Engineer: The target is an AraC-like DNA-binding protein from Pedobacter cryoconitis: MYGGGQEIKCSTMKNSESYNTMLLNRLLIFIEANIRDTSLNATVICDHLGVSRTVLYVRLRNSTCQTLHEFIKSVRLKRSLLLLQEERLNIGQIAYEVGFSSHSYFDRCFVDYFGFRPKDYSLNKPIVKKEAWN

The starting minibinder is: MRASIFLKAHIAFIRFIRASKKKGNKEEARRDFREVARDLERSKSSPEYRRYLEIYQAIYDRFLA

Folding the sequences together gives this model.
């Protein structure tokens, strides 16, 4: 009995899931560490991760239903909610802090993504507790 | 392990947003939300945990509840 070729079949599904999770974690960490860098793109990211664009794009779409561009935007927009909550920066400053090249583009992306304006975020602070978790 | 929970939380966040725009399955989004909430509570990563839960709860209440 040999285990060389046959082990590939048994572990492929597990390794694919673990590999995808590790890859996407590395992607998320890299985006967050470089969130302000307006030149962050597929070439820079794939070079960092050591994968082809095809591999990255397929794995990302399968897990998130997003393109890389959409995924980067989602990370930036999520960070902007945290900054809005801190009330330390104005909206234009937040736009640049999370890597948008202009205030107006940030506003448009934010509204498209969340369905409300950045200036209206604080009106939607949680009123309802954790009852929905059950 | 820790990185895995933040990735799961971000994927759940994406799915909430899609569901709120009727581009995704609401029941799947609710299931993902409950799973993330459970995992975050177990992590006990206090400040980040609370901020994630508050953001997700606000979005859930506005668009999925």
């Amino acid at each position: 009995m040999y285990g060389g070729g046959q082990e590939i079949k048994c572990s492929t599904m597990k390794n694919s899931e673990s590999y995808n999770t590790m890859l996407l974690n590395r992607l998320l960490i890299f985006i967050e560490a470089n969130i302000r860098d307006t030149s962050l793109n597929a070439t820079v990211i794939c070079d960092h991760l050591g994968v082809s664009r095809t591999v990255l794009y397929v794995r990302l779409r399968n897990s998130t239903c997003q393109t890389l561009h959409e995924f980067i935007k989602s990370v930036r927009l999520k960070r902007s909610l945290l900054l809005l909550q801190e009330e330390r920066l104005n909206i234009g400053q937040i736009a640049y802090e999370v890597g948008f090249s202009s205030h107006s583009y940030f506003d448009r992306c934010f509204v498209d993504y969340f369905g409300f304006r950045p200036k209206d975020y604080s009106l939607n602070k949680p009123i309802v507790k954790k009852e929905a978790w059950n | 392990m820790r990185a895995s929970i933040f990735l799961k939380a971000h994927i759940a966040f994406i799915r909430f947003i899609r569901a709120s725009k009727k581009k995704g399955n609401k029941e799947e989004a609710r299931r993902d939300f409950r799973e993330v909430a459970r995992d975050l509570e177990r992590s006990k990563s206090s400040p980040e945990y609370r901020r994630y839960l508050e953001i997700y709860q606000a979005i859930y209440d506005r668009f999925l509840a």

Analyst: All structures and binding effects here are model predictions, not experimental findings.

Engineer: Is binding lost with K21W/Y49D in the binder?

Analyst: Yes, predicted binding declines. K21, in helix 1, hydrogen-bonds to the backbone of target D112 and Y113. The bulkier tryptophan shifts to target F114 and G115. Position 49 has no steady contact either way, so losing the lysine is the likelier cause.

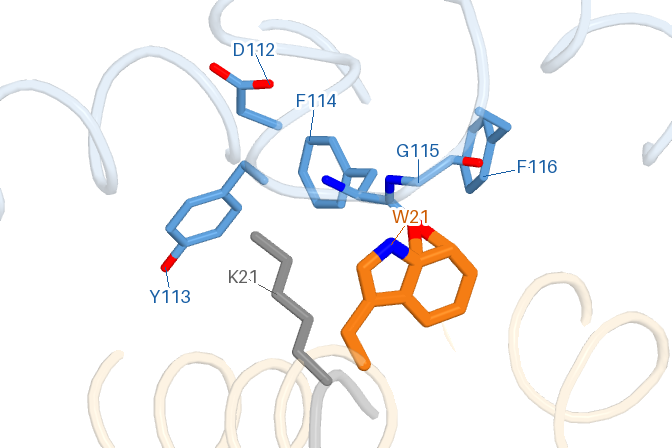
K21W near target D112, Y113, F114 and G115, with the old side chain gray, the new one orange and target residues blue. Only one of the repeated predictions is pictured each time, with dashes for its possible hydrogen bonds; the discussion ignores those that don't recur across predictions.

Engineer: Would swapping the starting design for H10D/A58T improve our hit?

Analyst: No, it's a large predicted setback. Binder H10 sits against target F71, S74, V75 and K78, hydrogen-bonding to S74 and K78, while A58 meets target P126. The variant can't be placed reliably. Aspartate's charge may suit H10's partly hydrophobic site poorly.

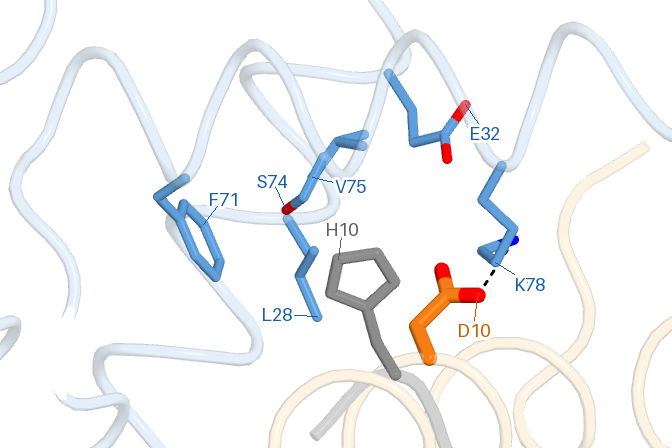
H10D among target F71, S74, V75 and K78.

Engineer: Tell me whether R15H/R18P affects binding.

Analyst: It seems to: modelled binding weakens. These helix 1 arginines only graze target S63 and C65. H15 stays peripheral, P18 has no steady contact, and binder I11 loses target T64. Proline may distort the helix, though its effect isn't isolated.

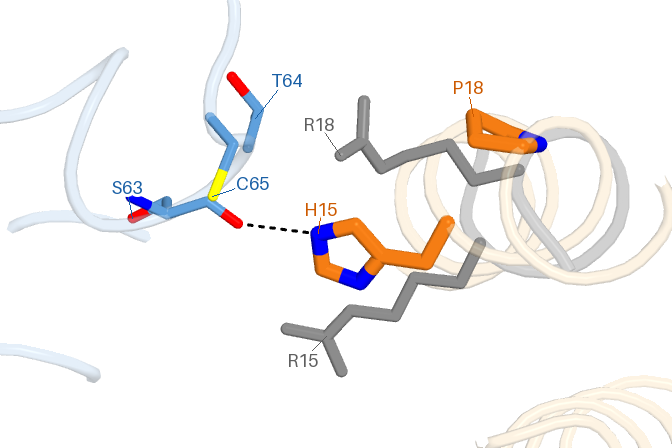
R15H/R18P beside target S63, T64 and C65.

Engineer: If we make F13Y/K21N/R51Y/R62Q, do we lose affinity?

Analyst: Yes, predicted affinity falls. Binder F13 nestles against target K78, L81, Y113 and F114; tyrosine adds backbone hydrogen bonds but loses L81. N21 drops the bond to target D112, Q62 drops that to target N124, and Y51 gains one to target R79. The new bonds apparently don't repay the losses.

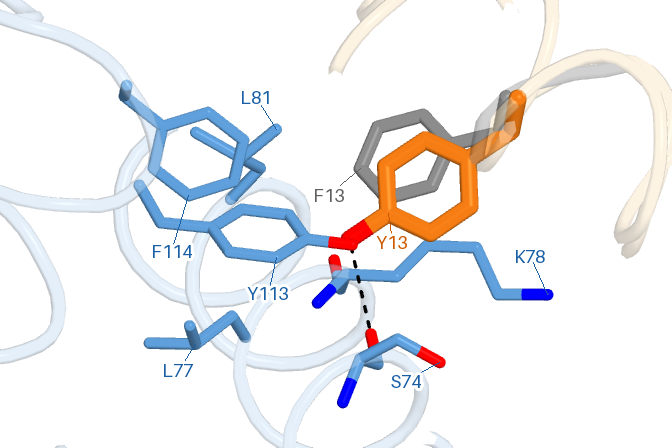
F13Y among target S74, K78, L81, Y113 and F114.

Engineer: Is binding lost with I11Q/F33L/R51W/Y52Q?

Analyst: Yes, predicted binding declines sharply. The original residues touch target T64, W133, L82 and K78, respectively, so all three binder helices are affected. With no dependable model of this complex, the cause stays open.

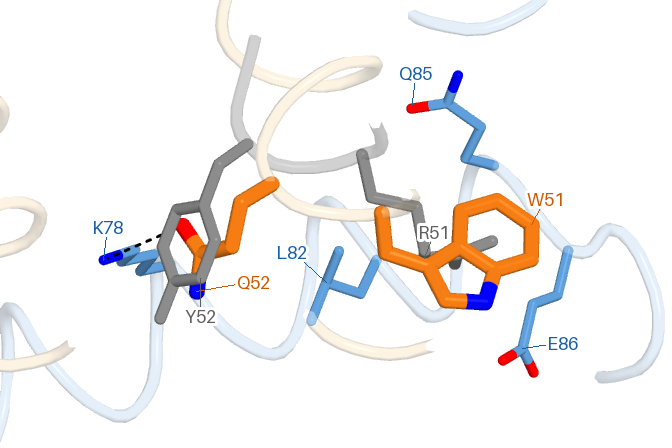
R51W/Y52Q near target K78, L82 and Q85.

Engineer: Would switching to L7N/R51F improve our hit?

Analyst: No, a major setback is predicted. Binder L7 lies against target T21, L24 and N25, and R51 against target L82. The variant's placement is uncertain, but polar asparagine plausibly fails to replace leucine's hydrophobic packing.

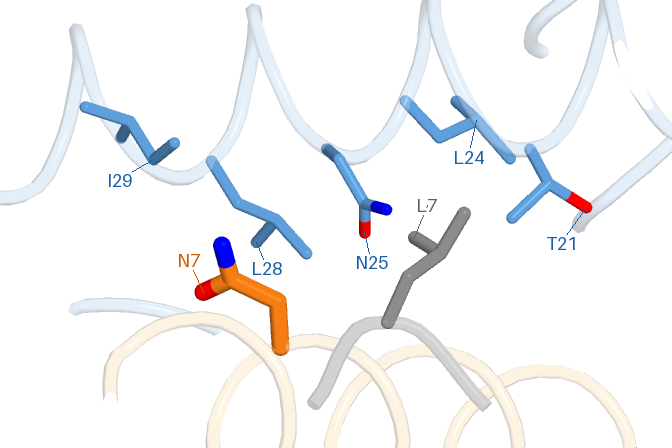
L7N beside target T21, L24 and N25.

Engineer: Tell me whether F13H/I17L/I59E/Y60A affects binding.

Analyst: It seems to: computed binding weakens greatly, and no reliable arrangement emerges. Binder F13 and I17 originally cover target Y113 and F114, I59 brushes F114, and Y60 has no steady contact. Added polarity near those rings may hurt, but no substitution is isolated.

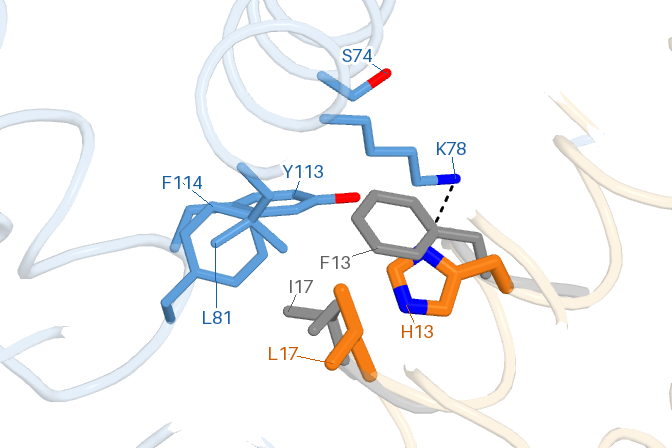
F13H/I17L near target L81, Y113 and F114.

Engineer: If we make S4D/I14T, do we lose affinity?

Analyst: Yes, expected affinity falls. D4 settles against target T21, while T14 trades packing with target T64, Q66 and F71 for hydrogen bonds to K78 and Y113. Isoleucine's nonpolar bulk may matter more than those bonds.

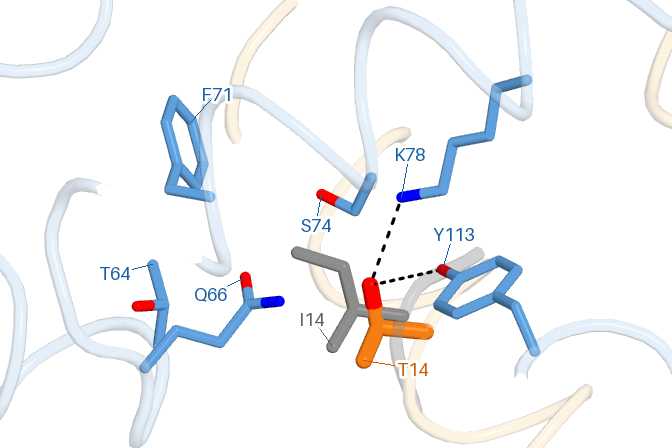
I14T among target T64, Q66, F71, K78 and Y113.

Engineer: Is binding lost with F13D/E54G?

Analyst: Yes, it declines in the prediction. D13 forms a salt bridge with target K78 but gives up L81, Y113 and F114, probably a poor trade. Position 54 remains peripheral, although glycine could loosen helix 3.

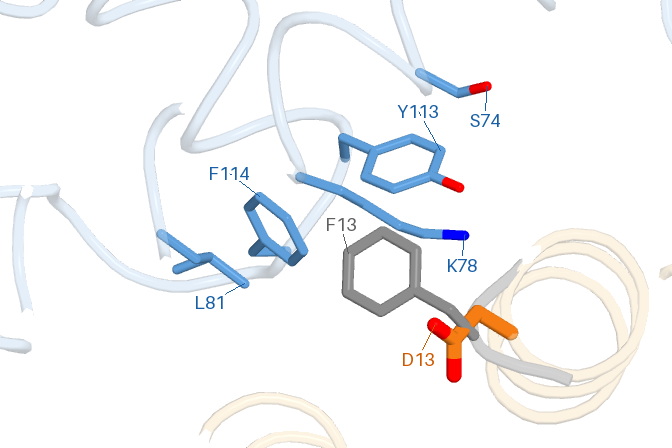
F13D near target K78, L81, Y113 and F114.

Engineer: Would adopting F6L/E54K improve our hit?

Analyst: No, it's predicted to be a lateral change. Position 6 skims target L28 either way, and position 54 goes from grazing target Q85 to grazing V128. Such marginal contacts may explain the tolerance. The starting design remains the current lead.

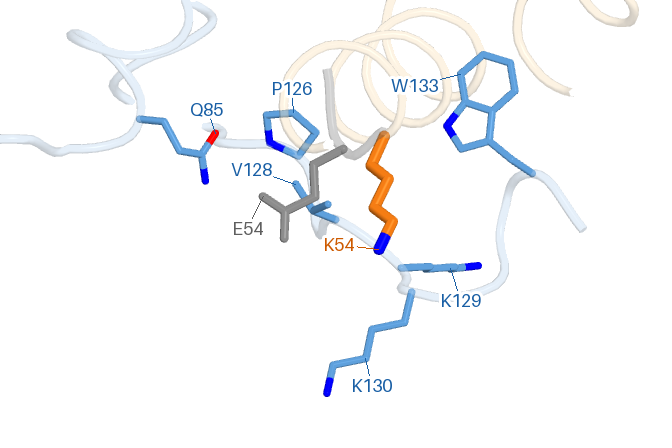
E54K near target Q85 and V128.

Engineer: Tell me whether H10F/Y60R affects binding.

Analyst: It seems to: predicted binding weakens. F10 keeps histidine's neighbours and adds target L28, but cannot hydrogen-bond to S74 or K78. R60 gains contact with target W133. Position 10 may need a polar ring, though the change at 60 could also contribute.

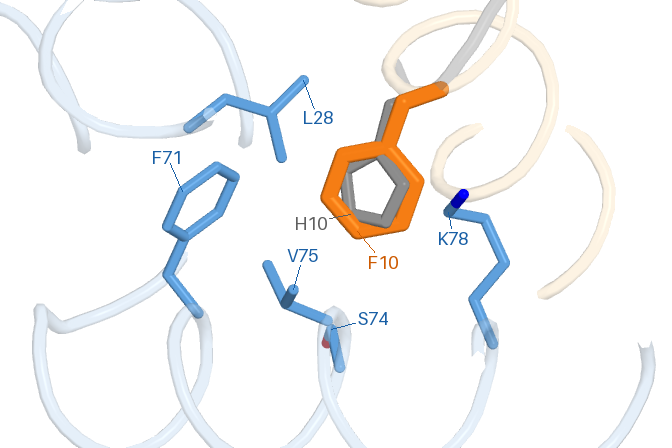
H10F among target L28, F71, S74, V75 and K78.

Engineer: If we make R51A/Y52E, do we lose affinity?

Analyst: No, we gain predicted affinity, and this becomes the current lead. In helix 3, E52 replaces tyrosine's hydrogen bond and packing against target K78 with a salt bridge, while A51 still touches target L82. Adding an acid and removing a neighbouring positive charge plausibly suits that lysine. Binder R38 and Y60 also engage target W133.

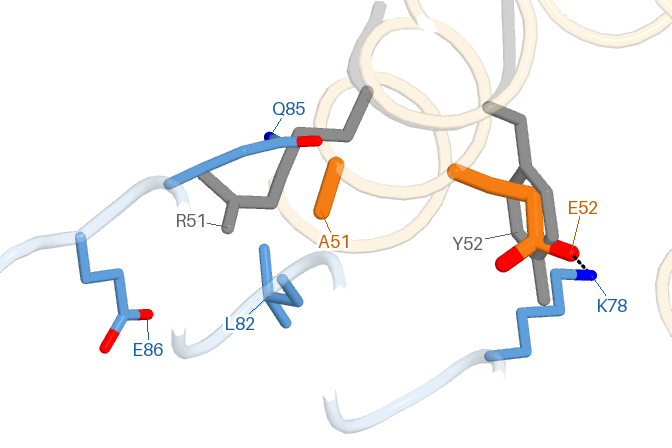
R51A/Y52E beside target K78 and L82.

Engineer: Would swapping the current lead for its S4D/R15H/I55M/A58S variant improve our hit?

Analyst: Yes, it's a predicted improvement, and all four carry forward. D4 hydrogen-bonds to target N25, and H15 bonds to the backbone of target S63 and leans on T64. Flexible M55 adds target K78 to its L81 and L82 contacts, while S58 keeps target Y121 but loses K125. Credit can't be divided, though S4D and R15H may have been held back earlier by their partners.

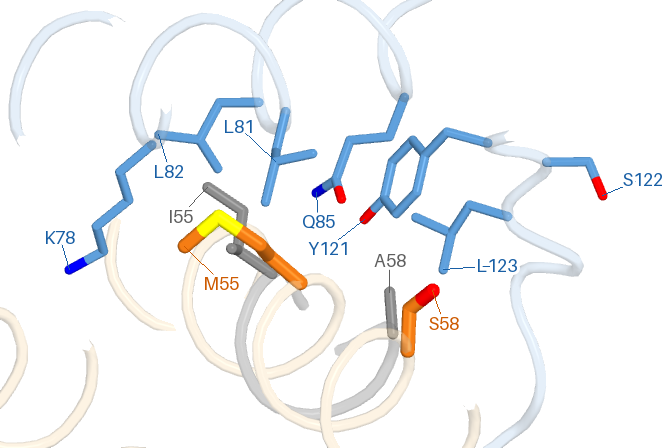
I55M/A58S near target K78, L81, L82 and Y121.

Engineer: Tell me whether I14Q/H15F affects binding.

Analyst: It seems to: modelled binding weakens greatly. Q14 hydrogen-bonds to target Q66 and S74 but leaves T64 and F71. F15 loses the bond to target S63 and moves to C65. As with I14T, polar bonds appear to be a poor replacement for packing.

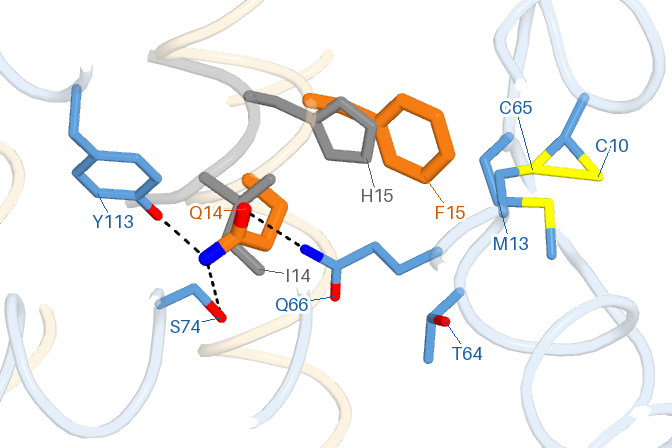
I14Q/H15F beside target T64, C65, Q66 and S74.

Engineer: If we make F63L/L64S, do we lose affinity?

Analyst: No, computed affinity rises, and both join the current lead. At the end of helix 3, position 63 shifts from target F114 to F116, where leucine may fit more comfortably. Position 64 has no steady contact before or after, so contacts don't explain any contribution from serine.

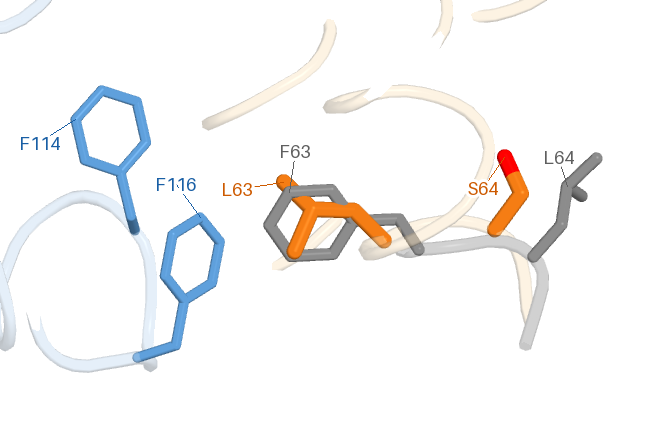
F63L/L64S near target F114 and F116.

Engineer: Is binding lost with I5A/E54R?

Analyst: Yes, predicted binding drops steeply. Position 5 stays off the target and position 54 only skims target Q85, so their contacts don't explain it. Elsewhere, binder R18 loses target C65 and R38 loses target W133, suggesting an indirect effect.

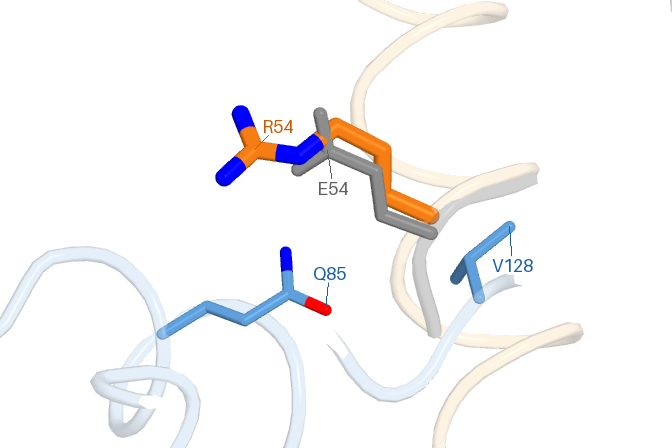
E54R near target Q85 and V128.

Engineer: Would moving to I14L/F33Y/Y60F/R62Q improve our hit?

Analyst: No, it's a large setback in the prediction. Positions 33 and 60 both let go of target W133. Q62 keeps target F116 but loses Y121 and the D120 backbone bond, and L14 loses target S74. Even similar side chains may upset this fit when changed together.

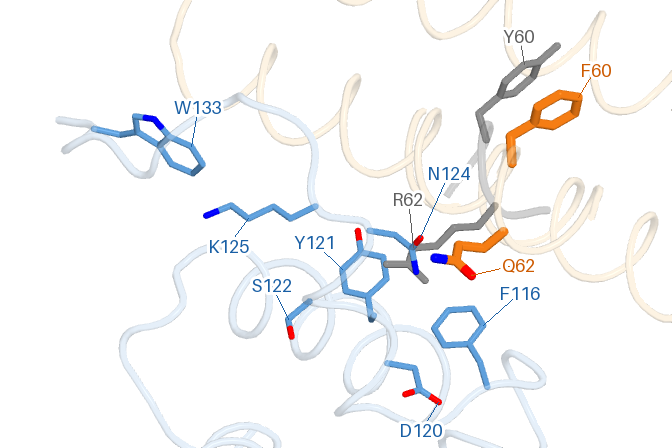
Y60F/R62Q near target F116, D120, Y121 and W133.

Engineer: Tell me whether K21S/R38N affects binding.

Analyst: It seems to: predicted binding is far weaker. Binder K21 hydrogen-bonds to the target backbone at D112 and Y113, and binder R38 does so at W133. Neither replacement holds a contact, probably because both are too short.

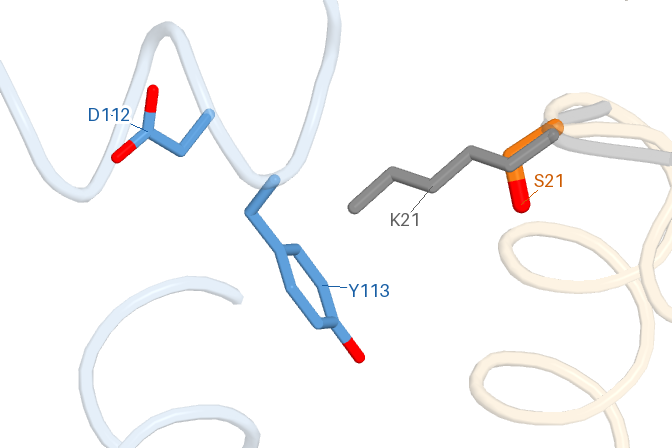
K21S beside target D112 and Y113.

Engineer: If we make A3E/D4N/F6V/L53F, do we lose affinity?

Analyst: Yes, expected affinity falls sharply. E3 loses alanine's contact with target I29, though N4 keeps the bond to target N25. V6 stays marginal, F53 no longer brushes target W133, and binder R38 loses W133 too. No single cause stands out.

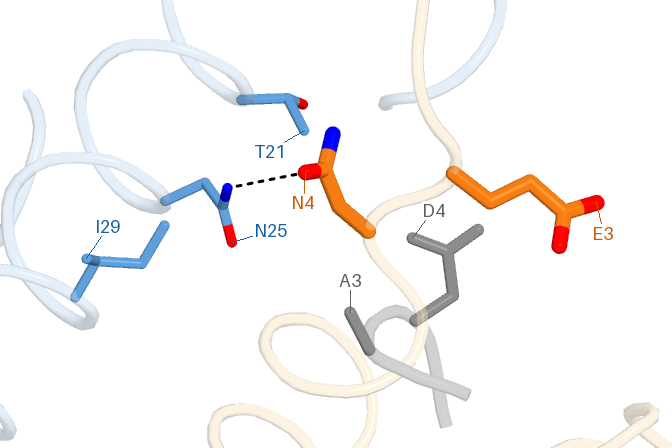
A3E/D4N near target T21, N25 and I29.

Engineer: Which design comes out best overall?

Analyst: The one carrying S4D/R15H/R51A/Y52E/I55M/A58S/F63L/L64S, with a confidently modelled interface and far better predicted binding than the start: MRADIFLKAHIAFIHFIRASKKKGNKEEARRDFREVARDLERSKSSPEYRAELEMYQSIYDRLSA

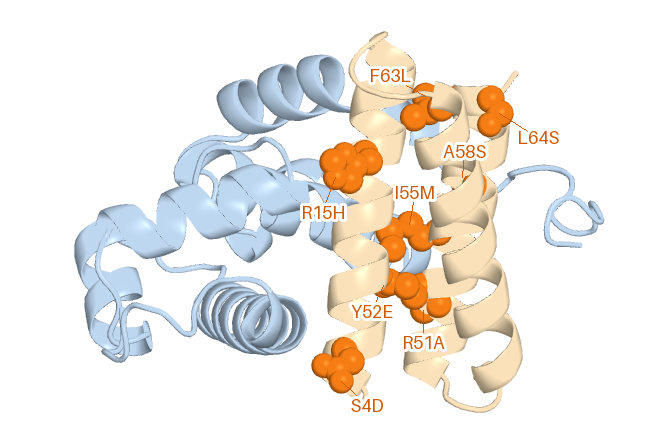
The final complex, with the target pale blue, the binder pale orange and side chains that differ from the start as orange spheres.

Engineer: What does this target want from a binder?

Analyst: Every round combines substitutions, so individual preferences are inferences. Along binder helix 1, the predictions favor hydrophobic L7 against target L24, I14 against target F71, and F13 and I17 around target F114. They also favor H10's polar ring by target S74, with D4 and H15 hydrogen-bonding to target N25 and S63.

In helix 3, they favor small A51 beside acidic E52, which pairs with target K78, and nonpolar M55 and L63 against target L81 and F116, respectively. Aromatic F33 and Y60 should stay against target W133, and long, basic K21, R38 and R62 should reach the target backbone.

They argue against trading packing for polar contacts at binder positions 13 and 14, making position 7 polar, shortening those basic side chains, or putting proline or glycine within the helices.